Tuning a nanobody against TusB

The target is TusB, a sulfurtransferase complex subunit from Neiella, and the sequence used may be one domain of it. Its binding site spans helix, strand and loop, mixing hydrophobic and polar side chains.

Target sequence: MSSVSDRPIALLYVIRDEISGNWLDLVTEDDVIVLVENGVYRQQSQLPPISRIYALTSDCSARSVEPRAQIIDHGQWVDLSLRCQHIIRI

Starting nanobody: QVQLVESGGGLVQAGGSLRLSCAASRRTLGLIVMAWFRQAPGKEREFVAKIIWATGSTTYGDSVKGRFTISRDNAEYLVYLQMDSLKPEDTAVYYCAAITPSLGSLYPGAGIYWGQGTQVTVSS

Predicted structure:
């Protein structure tokens, strides 16, 4: 239902954990973050100050996490992945 | 493991120019991003510039836009930071960083590596 951004994407960060912080400084406004798996817990604390942060709805539901980022489904995640220059999985 | 070696730092007068280099080890597989950061004493580390290795697409921090240029030599695994119109507030230790694929695990991801840093001092 909600559309994802149609602006160009440099890096797509697929974030799977809630702990690591060494990547946070590398993220810039031309990038996109997708929170998946345990990464959805990050919505409550420490995200980079960029406008395009998404969370996978099925992972939020599975973990009883109330979404604070815009939620997306798997189809929208595929769309973002096809539009970016590179995917970084952390 | 990726090793990064910065060079080219030094003392320069305000308004001057300096060019930094960062060499990634020649066995670096699948380099994705190279970047420059800087840290002045008592301050947090600040993003300076990054380049997507495959495409050459660049991004700059607001404080350096128009004055600094990041570039790369694909064949030699080198990244450069050309710093023009230098100001005393550009004084910092400059660090090179790289993102590579983290291969050979059940959960493939990315490796993030940092150099040791090179000092840049801009006198007024």
């Amino acid at each position: 239902m909600s559309s994802v951004s149609d602006r160009p994407i440099a890096l797509l960060y697929v974030i799977r954990d809630e702990i690591s912080g060494n990547w946070l400084d590398l993220v810039t406004e031309d990038d996109v973050i997708v929170l998946v798996e345990n990464g959805v817990y990050r919505q409550q604390s420490q995200l980079p100050p960029i406008s395009r942060i998404y969370a996978l709805t099925s992972d939020c539901s599975a973990r009883s996490v109330e979404p604070r980022a815009q939620i997306i489904d798997h189809g929208q995640w595929v769309d973002l992945s096809l539009r970016c220059q590179h995917i970084i999985r952390i | 493991q990726v090793q990064l070696v910065e060079s080219g730092g030094g003392l320069v007068q305000a308004g001057g120019s300096l060019r930094l280099s960062c060499a990634a080890s020649r066995r670096t597989l699948g380099l994705i991003v190279m970047a420059w950061f800087r840290q002045a004493p008592g301050k947090e580390r600040e993003f300076v510039a990054k380049i997507i290795w495959a495409t050459g697409s660049t991004t700059y921090g607001d404080s350096v836009k128009g004055r600094f240029t990041i570039s790369r030599d694909n064949a030699e695994y080198l990244v450069y930071l050309q710093m023009d119109s230098l100001k005393p507030e550009d004084t910092a230790v400059y660090y090179c960083a790289a993102i590579t694929p983290s291969l050979g695990s059940l959960y493939p991801g990315a490796g993030i590596y940092w150099g040791q840093g090179t000092q840049v001092t801009v006198s007024s």

All structures and effects on binding here are computed, not measured, and reflect how a structure prediction model judges the interface. Each step changes the nanobody, starting from the running best.

What happens with P to L at position 108 and A to S at position 110? In CDR3, the backbones of P108 and A110 hydrogen-bond to target R16 and R89, respectively. Predicted binding is improved, and both changes are kept. Those bonds persist, and the S110 side chain also bonds to the target R89 backbone. The added hydroxyl may help secure the loop, though neither change is tested alone.

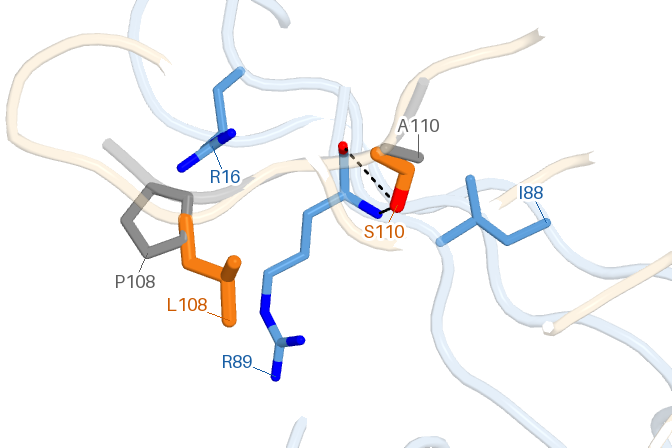
P to L at position 108 and A to S at position 110, with old side chains gray, new ones orange, and target R16, I88 and R89 blue. These views use one predicted model apiece and draw its polar contacts as dashes; some don't hold up in repeat predictions, and the text doesn't count them.

How about V to I at position 33 with Y to R at position 107? V33 rests against target L11, while Y107 touches and hydrogen-bonds to target R16. The pair is computed to be strongly unfavorable and is dropped. No reliable binding pose emerges. Arginine may repel target R16, or the larger isoleucine may crowd L11.

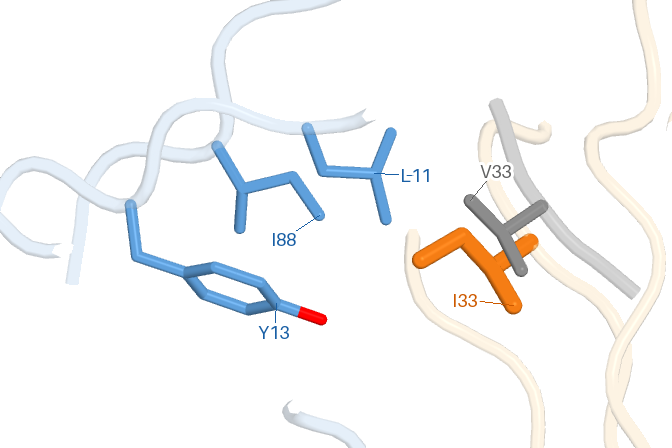
V to I at position 33, beside target L11, Y13 and I88.

What follows from K to I at position 50 and I to F at position 99? K50 touches target L11, hydrogen-bonds to T28 and the L26 backbone, and forms a salt bridge with D31. I99 lies against target L26 and I88. Predicted binding is greatly reduced, so the running best stands. The variant cannot be placed with confidence. Isoleucine cannot supply lysine's polar bonds, and phenylalanine may be too bulky.

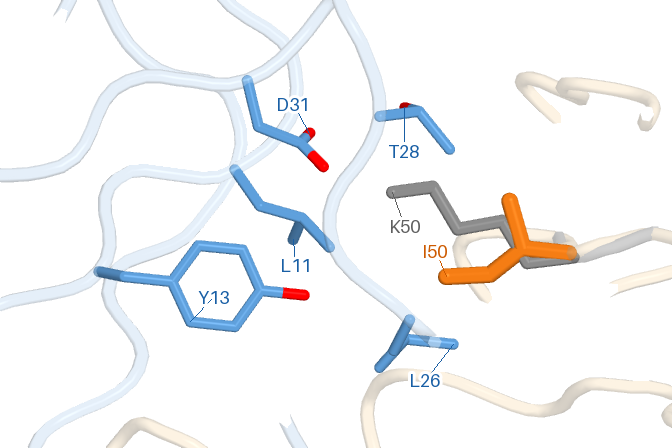
K to I at position 50, laid onto the earlier pose near target L26, T28 and D31.

And T to I at position 59 with L to N at position 108? T59 touches target T28 and hydrogen-bonds to D30, while the L108 backbone bonds to target R16. This step is predicted to be harmful and is set aside. I59 meets target A10 and D30 without the hydrogen bond, N108 has no steady partner, and binder S110 loses its backbone pairing with target R89. Lost bonds in either region could be responsible.

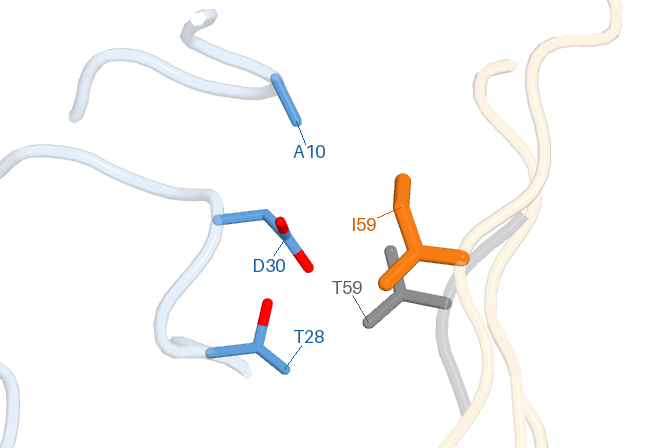
T to I at position 59, with target A10, T28 and D30.

What would you expect of I to E at position 52 and I to A at position 99? I52 covers target A10, L11 and Q85, and I99 meets target L26 and I88. The combination is computed to be highly unfavorable and is discarded. With no dependable pose, one can only infer that a charge on a largely nonpolar patch, a gap left by alanine, or both, are costly.

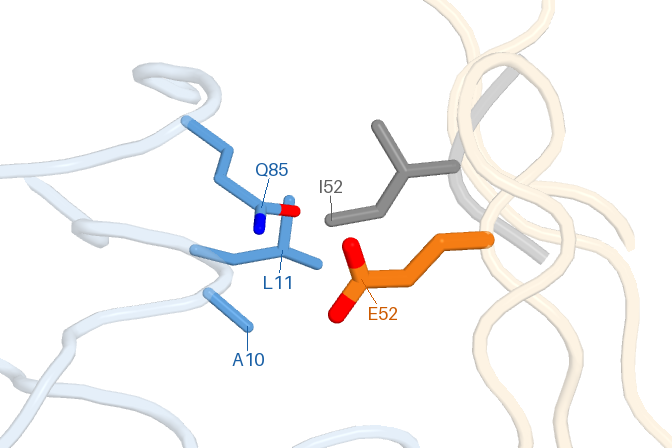
I to E at position 52, facing target A10, L11 and Q85.

What does I to N at position 32 do alone? This CDR1 isoleucine leans on target H86 and I88. Predicted binding is reduced, and isoleucine stays. N32 touches both residues and adds a hydrogen bond to H86, but contacts elsewhere lapse, including the bond from the binder's S110 side chain to target R89. The new bond probably cannot repay the loss of hydrophobic surface.

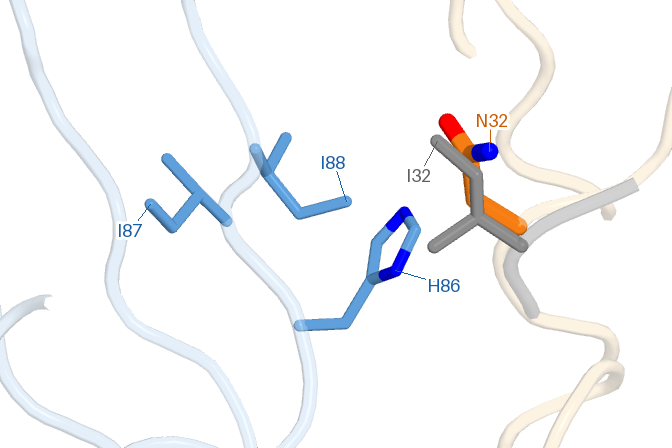
I to N at position 32, alongside target H86, I87 and I88.

How does I to L at position 112 fare? In the running best, this CDR3 isoleucine has no consistent target contact. The change is computed to be favorable and is carried forward. L112 settles against N22, W23 and L26 on the target helix, although binder R45 and L108 lose contacts. Leucine branches farther from the backbone, which may suit this surface better.

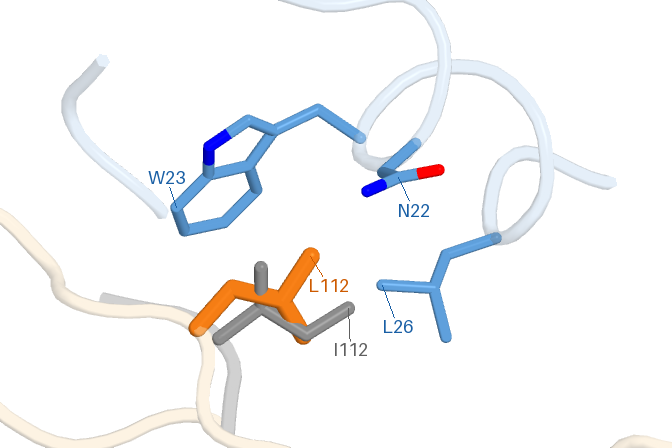
I to L at position 112, next to target N22, W23 and L26.

What about K to L at position 50 and G to S at position 111? K50 touches target L11 and bonds to L26, T28 and D31, while G111 only grazes target W23. The pair is predicted to be very harmful and is not kept. No trustworthy pose results. Losing lysine's charge and hydrogen bonds is again a plausible cause, though the serine may contribute.

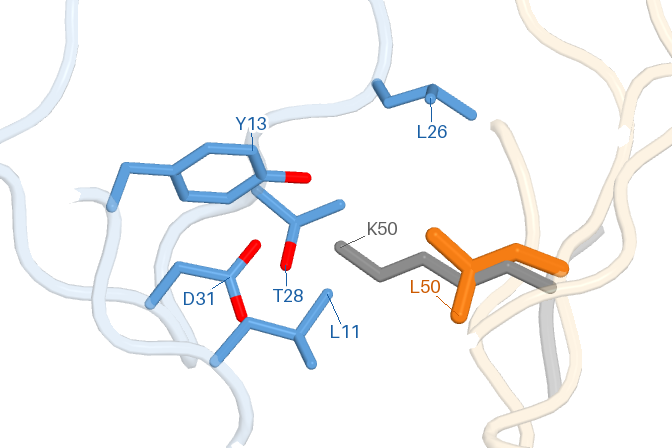
K to L at position 50, among target L11, L26, T28 and D31.

Where do I to L at position 32 and T to F at position 55 lead? I32 contacts target H86 and I88, and T55 in CDR2 touches and hydrogen-bonds to target Q85. Predicted binding is sharply reduced, leaving the running best in place. The variant's placement is uncertain. Phenylalanine lacks threonine's hydroxyl, and leucine may fit the target strand less well.

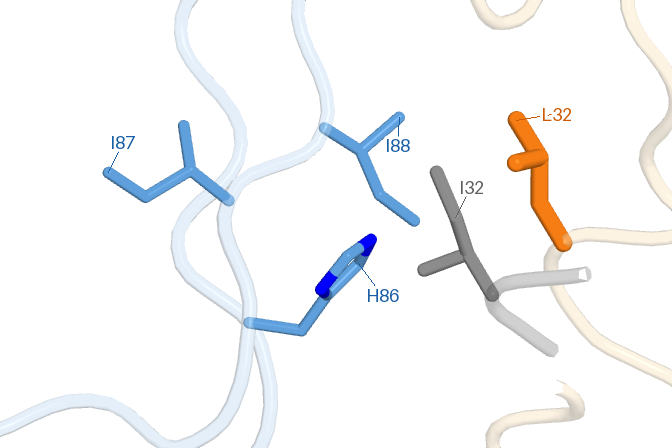
I to L at position 32, near target H86, I87 and I88.

What is the effect of L to E at position 112? L112 sits against target N22, W23 and L26. This single change is computed to be strongly unfavorable, so leucine remains. E112 touches target G21, N22 and W23 and bonds to the backbones of the latter two, but leaves L26. Binder K50 and I99 also lose some packing. Partly burying a carboxylate likely costs more than the new bonds return.

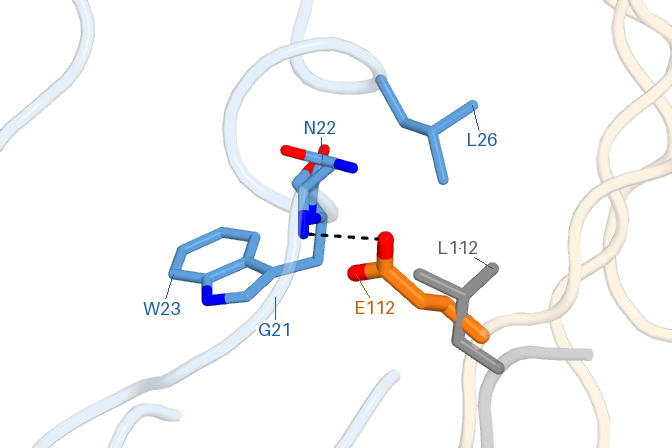
L to E at position 112, with target G21, N22, W23 and L26.

How do S to Y at position 57 and G to K at position 111 play out? S57 hydrogen-bonds to target Q85, and G111 brushes target W23. Together they are predicted to be helpful, and both join the running best. Y57 trades the bond for packing against target A10 and Q85, while K111 remains peripheral. The ring's broader surface is a plausible reason, but its share is not isolated.

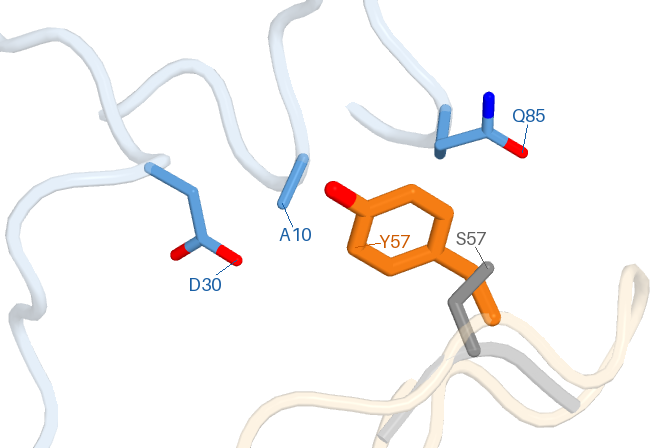
S to Y at position 57, beside target A10, D30 and Q85.

What comes of T to H at position 55 and S to W at position 110? T55 bonds to target Q85, while S110 touches target W23 and bonds to the R89 backbone. Predicted binding is greatly reduced, and neither change is kept. The model finds no convincing pose. Tryptophan may not fit where serine does, and histidine may disturb the Q85 contact.

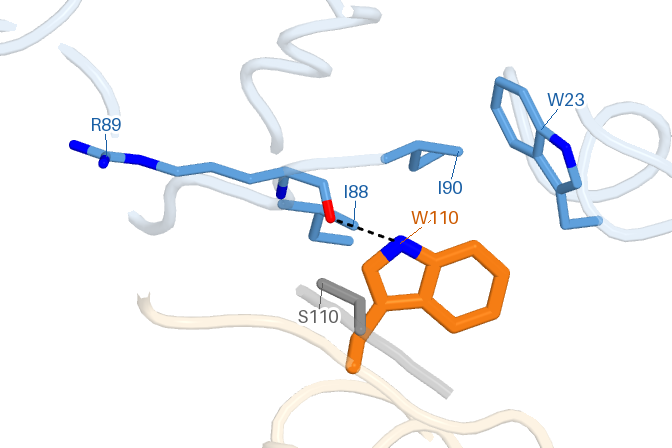
S to W at position 110, near target W23, I88 and R89.

And Y to F at position 57 with G to S at position 109? Y57 lies on target A10 and Q85, while G109 scarcely reaches target R16 and R89. Predicted binding is essentially unchanged, so the running best stays. F57 contacts target A10, D30 and Q85, and S109 remains marginal. This suggests that the tyrosine hydroxyl is dispensable.

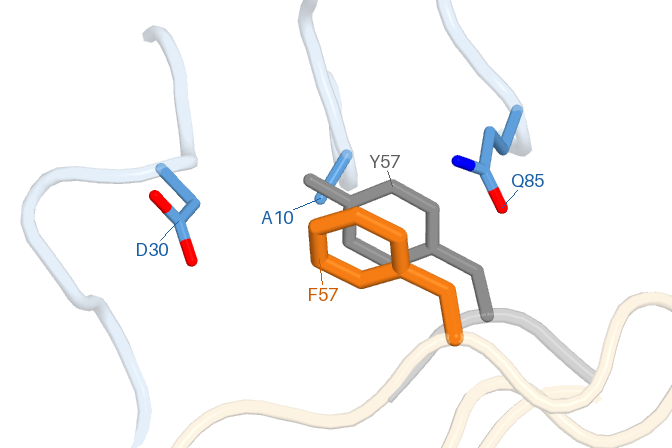
Y to F at position 57, facing target A10, D30 and Q85.

What happens with I to A at position 99 and S to G at position 110? I99 spans target W23, L26 and I88, and S110 engages target W23 and R89. The step is predicted to be severely harmful and is dropped. The pose shifts: A99 retains only W23, and the G110 backbone bonds to W23 instead of R89. The smaller residues may leave CDR3 too little grip on the target strand.

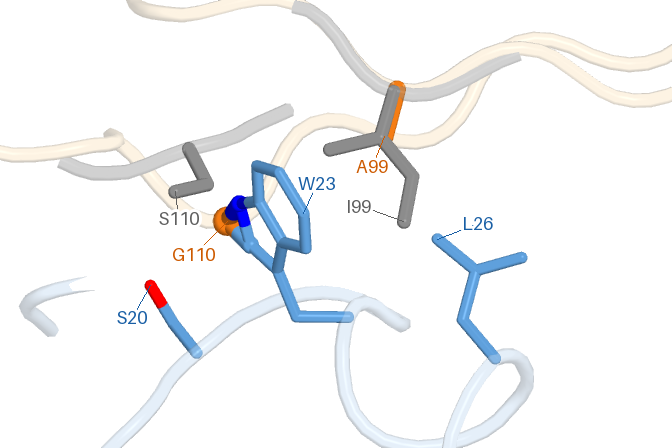
I to A at position 99 and S to G at position 110, with the old binder laid onto the new pose near target S20, W23 and L26.

What would you expect of I to V at position 99 and G to D at position 109? I99 contacts target W23, L26 and I88, and G109 skims target R16 and R89. Predicted binding is improved, and both changes are adopted. V99 keeps W23 and I88, while D109 forms a salt bridge with R16. That charge pairing may outweigh the lost L26 contact, though the two changes are not separated.

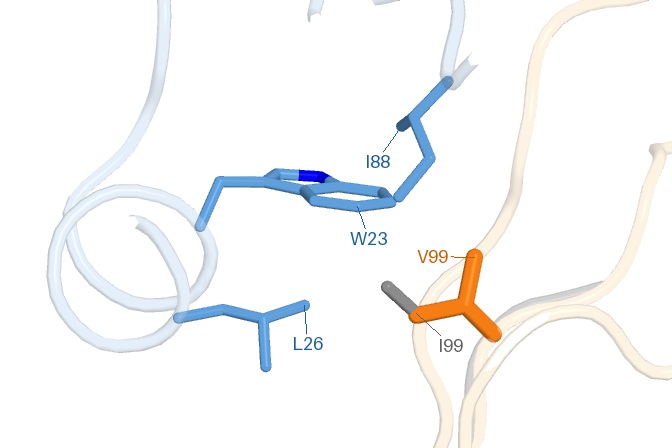
I to V at position 99, among target W23, L26 and I88.

How about Y to R at position 57 and S to L at position 110? Y57 now covers target A10, D30 and Q85 and hydrogen-bonds to D30. S110 touches target W23 and I88 and bonds to the R89 backbone. The pair is computed to be highly unfavorable and is discarded. R57 keeps only Q85 and L110 only I88, so the lost ring packing and hydrogen bonds are likely causes.

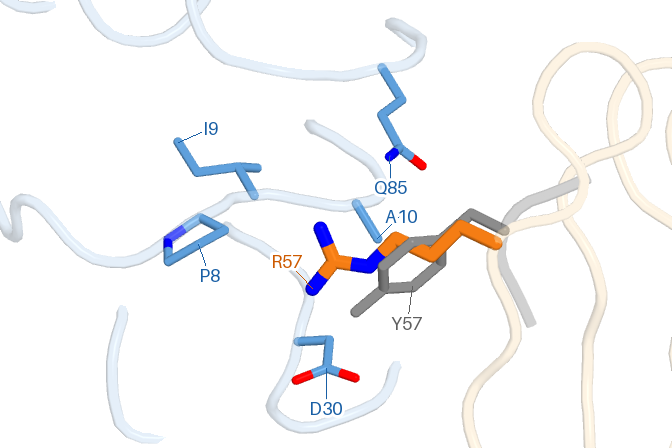
Y to R at position 57, alongside target A10, D30 and Q85.

The overall best design carries the new residues Y57, V99, L108, D109, S110, K111 and L112. Its predicted binding is greatly improved over the start, and its interface is modelled with confidence.

Final nanobody: QVQLVESGGGLVQAGGSLRLSCAASRRTLGLIVMAWFRQAPGKEREFVAKIIWATGYTTYGDSVKGRFTISRDNAEYLVYLQMDSLKPEDTAVYYCAAVTPSLGSLYLDSKLYWGQGTQVTVSS

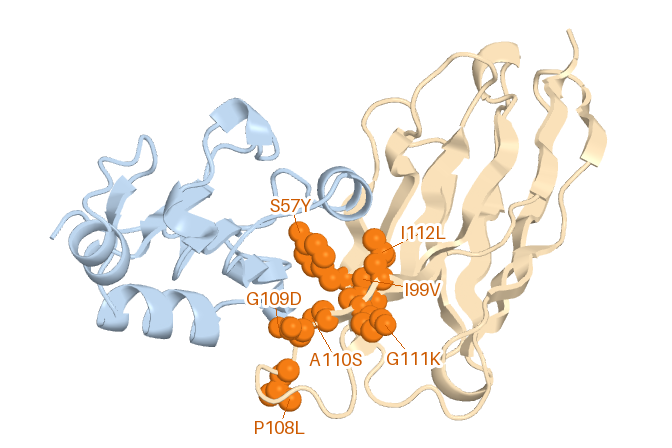
The final complex, with the target pale blue, the binder pale orange and side chains that differ from the start as orange spheres.

In CDR2, the predictions favor lysine at position 50 to bond with target L26, T28 and D31, hydrophobic isoleucine at 52, and an aromatic ring at 57 over target A10 and Q85. Threonines at 55 and 59 supply hydrogen bonds to target Q85 and D30. CDR1 adds hydrophobic contact through I32 and V33, and framework F37 and F47, never varied, also touch the target.

In CDR3, they favor a medium aliphatic residue at 99, an acid at 109 facing target R16, serine at 110 against the target R89 backbone, and leucine at 112 on the target helix. They disfavor asparagine at 32 and glutamate at 112, even though each adds hydrogen bonding. More tentatively, because these changes come in pairs, they argue against removing the charge at 50, adding charge at 52, 57 or 107, placing rings at 55, and using much larger or smaller residues at 99 and 110.